Side-chain changes in a nanobody modelled against an HdeA/HdeB family protein

The starting design was a 126-residue nanobody that lay against the helices of an HdeA/HdeB family protein from Hyphomicrobiales. All structures and outcomes described here were computed rather than measured, so the effects on binding are predictions and may be mistaken.

Target sequence: MFFRNALVAATVSFSAFAAHAADPIGIPACDDFLTKYEACISGKVPEAQKSMFQGQIDQMRKSWTDLAKNPQTKPSMEAMCKSSSDQMKTAVSAYGCTF

Starting nanobody sequence: QVQLQESGGGLVQAGGSLRLSCAASGSRFIIVYAGWYRQAPGKEREFVAGIGSDGDTQYADSVKGRFTISRDNAKNTVYLQMNSLKPEDTAVYYCAVQVIRKSYDDGIYYYPHLYWGQGTQVTVSS

Residues are numbered sequentially along each chain, not by an antibody scheme. The nanobody's CDR1 and CDR2 met the target helix running from Pro75 to Gln87, its CDR3 reached target Met60, Trp64 and Met88, and its framework rested near target Gln72 and Thr73. Every mutation was made in the nanobody, on the running best.

The first design combined Ile100→Leu and Gly107→Ile, both in CDR3, and was a better predicted binder. Leu100 kept the contacts with target Gln87 and Met88 but left Ser84, while position 107 made no steady contact before or after. Binder Tyr111 gained a backbone hydrogen bond to target Gln56, and binder Tyr109 lost its bond to target Gln87. Neither mutation could be credited alone, and both were carried forward.

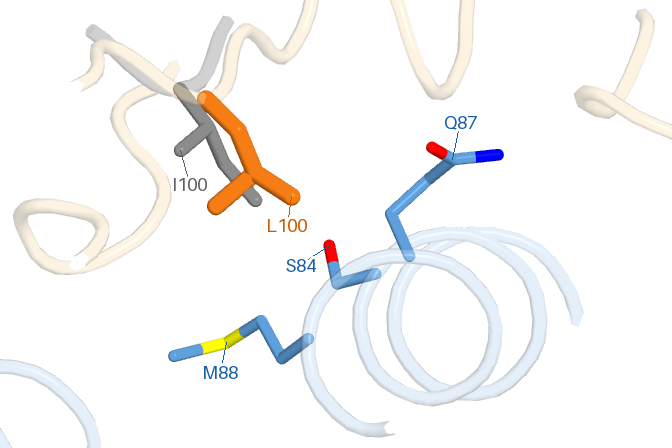
Ile100→Leu beside target Ser84, Gln87 and Met88, with the old side chain in gray, the new one in orange and target residues in blue. These views use one predicted model apiece and draw its polar contacts as dashes; the text goes by what most predictions agree on, which may be fewer bonds.

Tyr33→Ala in CDR1, paired with Ile108→Pro in CDR3, ranked far lower. Tyr33 had hydrogen-bonded to target Ser76 and lain against Ala79 and Met80, a surface that a methyl group could hardly cover. Ile108 had no steady partner. The variant could not be placed on the target reliably.

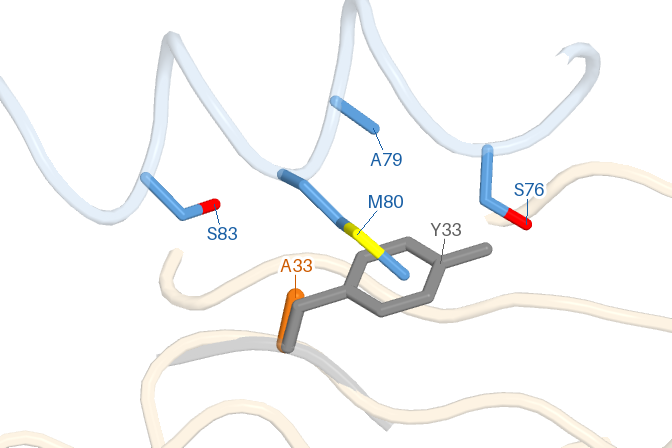
Tyr33→Ala, laid onto the earlier pose, with target Ser76, Ala79, Met80 and Ser83.

The predicted effect of Tyr33→Met with Tyr109→Thr was strongly negative, and the binding mode was again uncertain. Methionine is hydrophobic but lacks tyrosine's flat ring and hydroxyl. Tyr109, in CDR3, had only grazed target Gln56, so position 33 was the likelier cause.

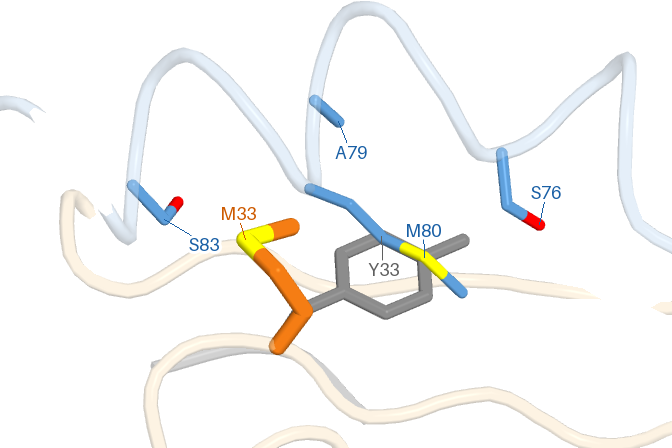
Tyr33→Met, laid onto the earlier pose, near target Ser76, Ala79, Met80 and Ser83.

Tyr33→Asn alone was predicted to be severely damaging. It too gave no dependable complex, showing that replacing this tyrosine could suffice. Since small, flexible hydrophobic and polar substitutes had all fared badly, the broad ring over target Ala79 and Met80 probably helped to seat the nanobody.

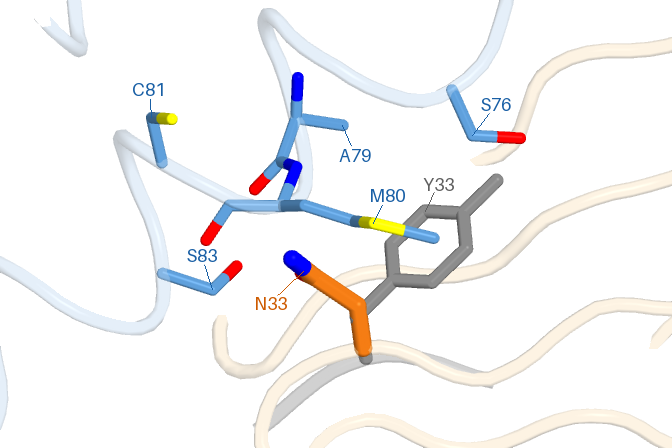
Tyr33→Asn, laid onto the earlier pose, with target Ser76, Ala79, Met80 and Ser83.

A design bearing Asp54→Glu in CDR2 and Tyr111→Ser in CDR3 was inferior by the score. Glu54 preserved the salt bridge to target Lys82 but brought its negative charge close to target Asp86. Ser111 gave up the tyrosine's backbone bond to target Gln56 and its contacts with Gln59, Met60 and Ser63. Binder Tyr110 took over the last two, while binder Pro112 left target Met60 and Ser84. Repulsion, lost packing or both may have been responsible.

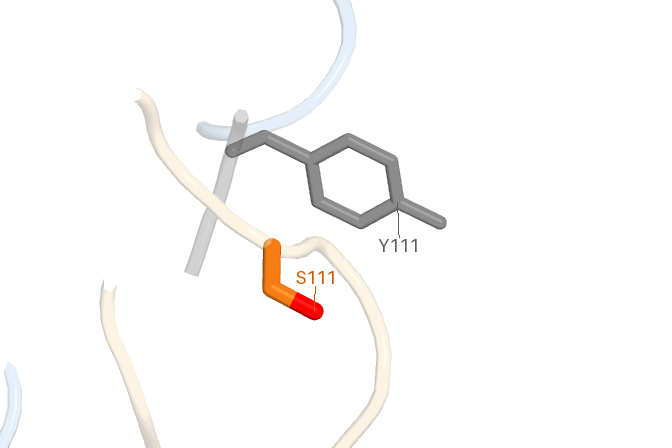
Tyr111→Ser, with the old binder laid onto the new pose and no target residue close enough to be drawn.

Tyr110→Arg with Pro112→Gly, both in CDR3, gave a much poorer predicted binder. Position 110 remained marginal, with arginine just brushing target Gln56 and Gln59. Pro112, however, had sat among target Met60, Trp64, Ser84 and Met88, and glycine held none of these contacts, although binder Tyr111 now reached target Trp64. Vacating this largely hydrophobic pocket and loosening the loop was the more plausible cause.

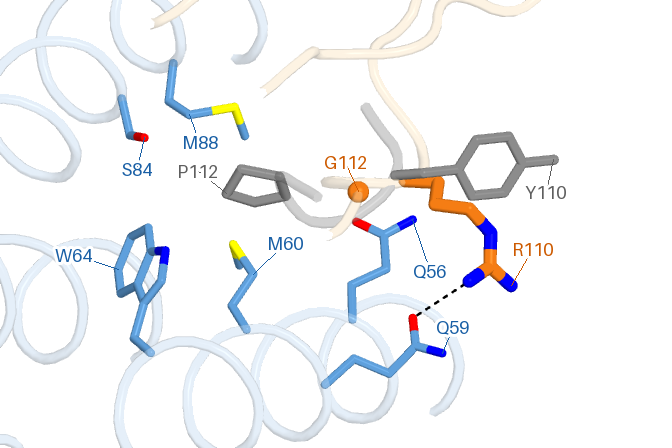
Pro112→Gly and Tyr110→Arg with target Gln56, Gln59, Met60, Trp64, Ser84 and Met88.

Pro112→Leu by itself was predicted to be advantageous. Leucine retained all four of proline's partners and added target Phe33, suggesting that the pocket had room for a longer nonpolar side chain. The nanobody also settled differently. Its framework Tyr37 and Arg45 gained contacts with target Ser76, Asn70 and Thr73, while its Val32 left target Ser83 and its Tyr33 lost the bond to Ser76, which was evidently dispensable here. This design became the running best, carrying Leu100, Ile107 and Leu112.

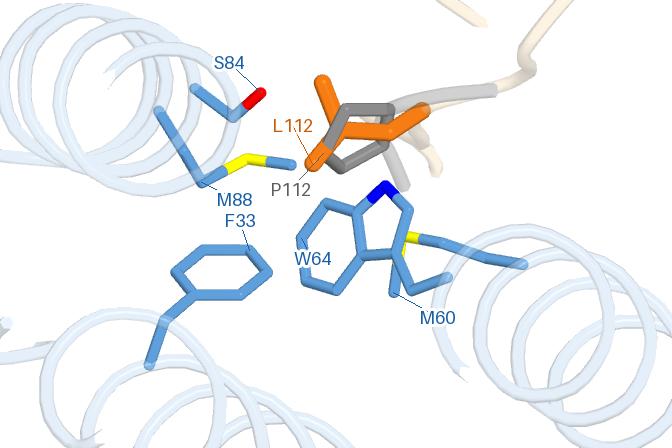
Pro112→Leu among target Phe33, Met60, Trp64, Ser84 and Met88, with the old binder laid onto the new pose.

Tyr110→Phe ranked far below the running best. In the Leu112 design, Tyr110 lay against target Met88, Ala91 and Val92 and made a backbone hydrogen bond to target Tyr37. Phenylalanine kept Met88 and Ala91 but lost Val92 and the bond, and the nanobody moved, shedding the newly gained framework contacts. Because that bond came from the backbone, the contacts did not directly explain why removing a hydroxyl cost so much.

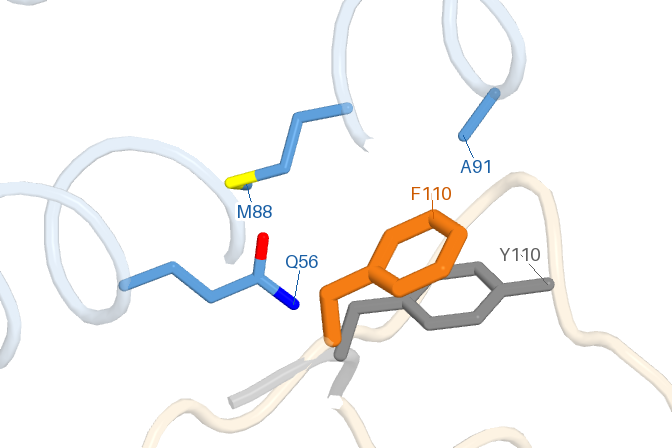
Tyr110→Phe near target Gln56, Met88 and Ala91, with the old binder laid onto the new pose.

Gln98→Phe together with Tyr110→Phe was markedly inferior by the score. Gln98, in CDR3, had hydrogen-bonded to target Trp64 and touched Met80. Phenylalanine, which cannot make that side-chain bond, lay against Leu67 and Met80 instead. Phe110 touched target Gln56 and Ala91, and framework contacts were again lost as the nanobody moved. Phe110 had been costly alone, so the effect of Phe98 remained unresolved.

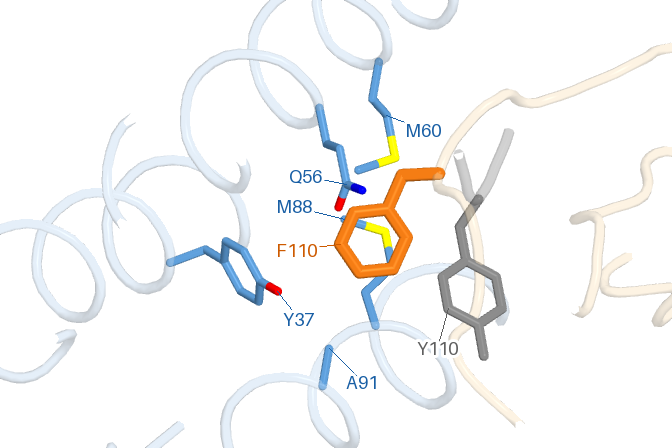
Tyr110→Phe with target Tyr37, Gln56, Met60, Met88 and Ala91, the old binder laid onto the new pose.

For Gln58→Lys in CDR2, the predicted effect was strongly negative. Glutamine had hydrogen-bonded to the backbone of target Pro75. Lysine instead formed a salt bridge with target Asp58, on another helix, and the nanobody was repositioned. The new charge pair apparently did not compensate for leaving the earlier arrangement.

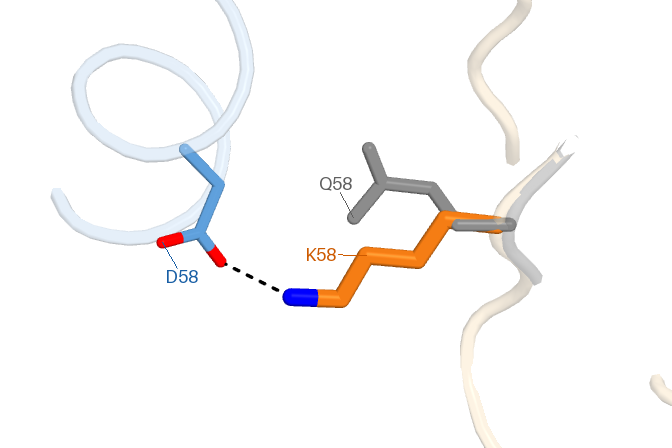
Gln58→Lys and target Asp58, with the old binder laid onto the new pose.

Ile108→Pro on its own was predicted to be tolerated, ranking about level with the running best, which was retained. The residue exchanged target Val45 for Tyr95, and binder Tyr109 gained contact with target Lys44, including a hydrogen bond to its backbone. This part of CDR3 seemed able to trade one small nonpolar contact for another.

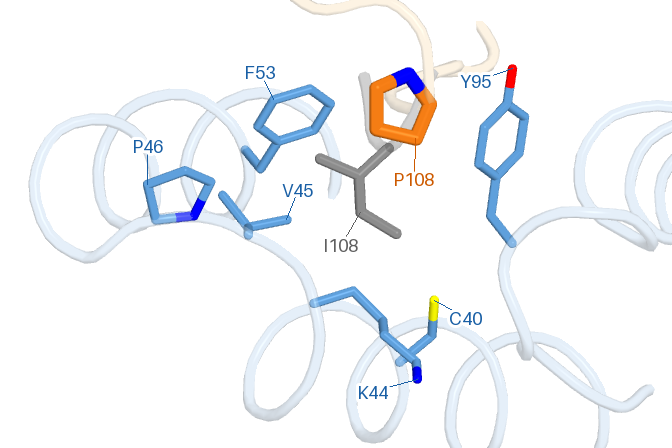
Ile108→Pro near target Lys44, Val45, Phe53 and Tyr95.

Ile30→Asn in CDR1, combined with Gln58→Lys, left the ranking essentially unchanged. Asn30 lost only a glancing contact with target Gln87, and binder Ile108 gained a backbone bond to target Tyr95. This time Lys58 lay against target Pro75 and kept the bond to its backbone. Lysine could therefore fill glutamine's role, and its earlier penalty may have reflected the altered pose, though the contacts did not reveal why the two designs settled differently. Neither mutation was kept.

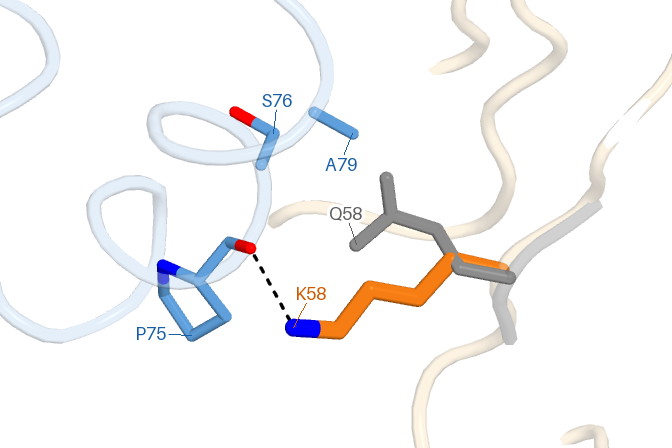
Gln58→Lys beside target Pro75, Ser76 and Ala79.

Tyr111→Leu produced a far poorer predicted binder. Tyrosine had rested on target Gln56, and leucine kept that contact while adding Phe53, so the contacts offered no explanation. The ring may have helped to shape CDR3, which would also fit the lower rank of the Ser111 design.

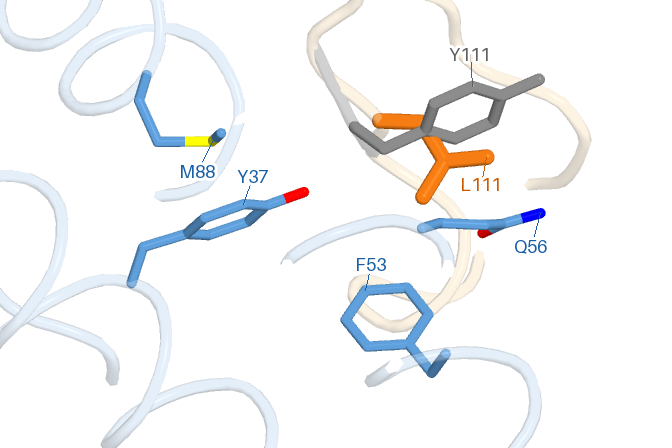
Tyr111→Leu with target Tyr37, Phe53, Gln56 and Met88.

Ile30→Asn alone was predicted to be neutral and was not carried forward. The faint contact with target Gln87 disappeared, and binder Tyr37 picked up target Leu67. Position 30 appeared to be peripheral enough to accept either a nonpolar or a polar residue.

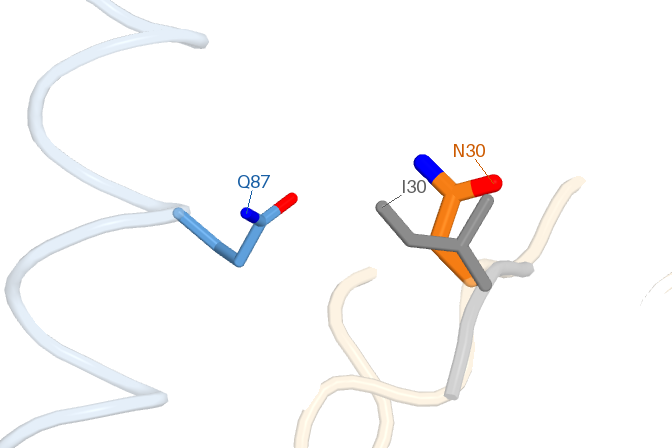
Ile30→Asn near target Gln87.

Gly52→Thr in CDR2, made with Tyr110→Phe, ranked much lower. Threonine lay against target Ala79 and Ser83, where glycine had scarcely reached Ser83. Phe110 touched target Gln56 and Met88 but lost Ala91, Val92 and the bond to target Tyr37. The nanobody slid, regaining CDR1 bonds to target Ser76 and Ser83 at the expense of framework contacts. Since every Phe110 design had moved and ranked far lower, Thr52 could not be judged separately.

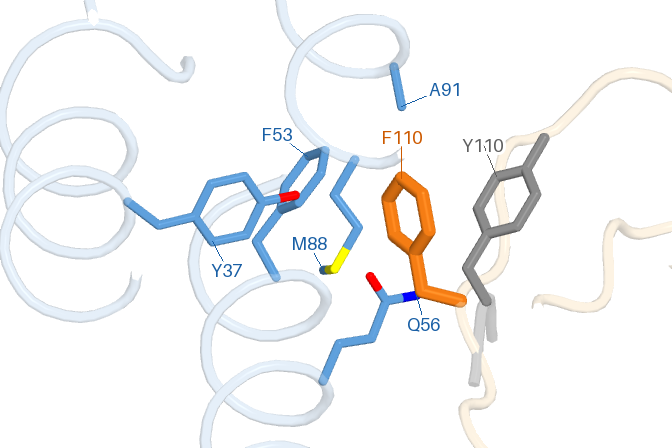
Tyr110→Phe with target Tyr37, Phe53, Gln56, Met88 and Ala91, the old binder laid onto the new pose.

Tyr110→Met was predicted to be damaging, though less so than phenylalanine. Methionine preserved the backbone bond to target Tyr37 but lost the packing against Met88, Ala91 and Val92. New contacts from binder Ile108 to target Tyr95 and from binder His113 to target Gln56 did not make up the difference. Tyrosine seemed to suit this site because it alone supported both the bond and the full packing.

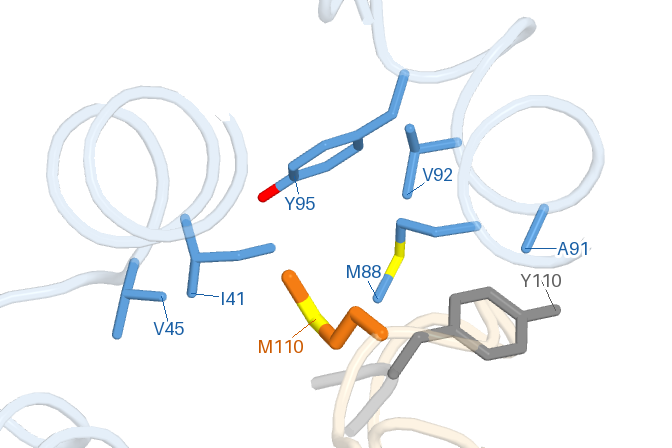
Tyr110→Met near target Met88, Ala91, Val92 and Tyr95.

The best design overall thus carried Ile100→Leu, Gly107→Ile and Pro112→Leu. It was far superior to the start by the score, and its interface was modelled with confidence.

Final nanobody sequence: QVQLQESGGGLVQAGGSLRLSCAASGSRFIIVYAGWYRQAPGKEREFVAGIGSDGDTQYADSVKGRFTISRDNAKNTVYLQMNSLKPEDTAVYYCAVQVLRKSYDDIIYYYLHLYWGQGTQVTVSS

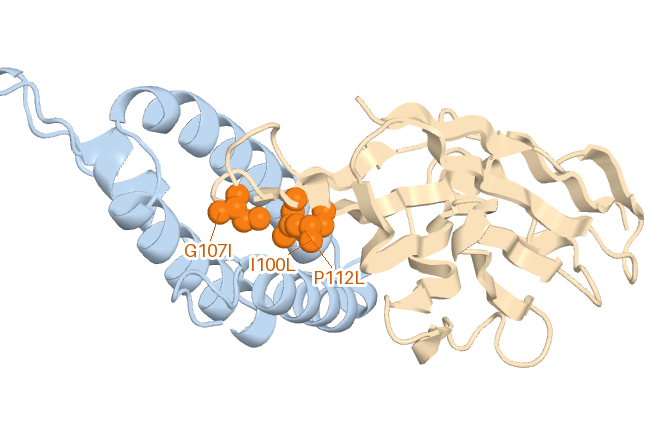
The final complex, with the target in pale blue, the binder in pale orange and side chains that differ from the start as orange spheres.

Against this target, the predictions favored a nonpolar side chain of leucine's size at binder position 112, filling the pocket of target Phe33, Met60, Trp64, Ser84 and Met88. They also favored tyrosine at binder position 33, over target Ala79 and Met80, at 110, against target Met88, Ala91 and Val92, and at 111, beside target Gln56. Binder Gln98 and Gln58 supplied hydrogen bonds to target Trp64 and the Pro75 backbone, with glutamine a safer choice than lysine at 58. Leu100 and Ile107 were favored only as a pair, while positions 30 and 108 accepted the substitutes tried. The predictions argued against emptying the pocket, against replacing the three tyrosines, even with phenylalanine at 110, and against changes that pulled the framework away from target Asn70, Thr73 and Ser76.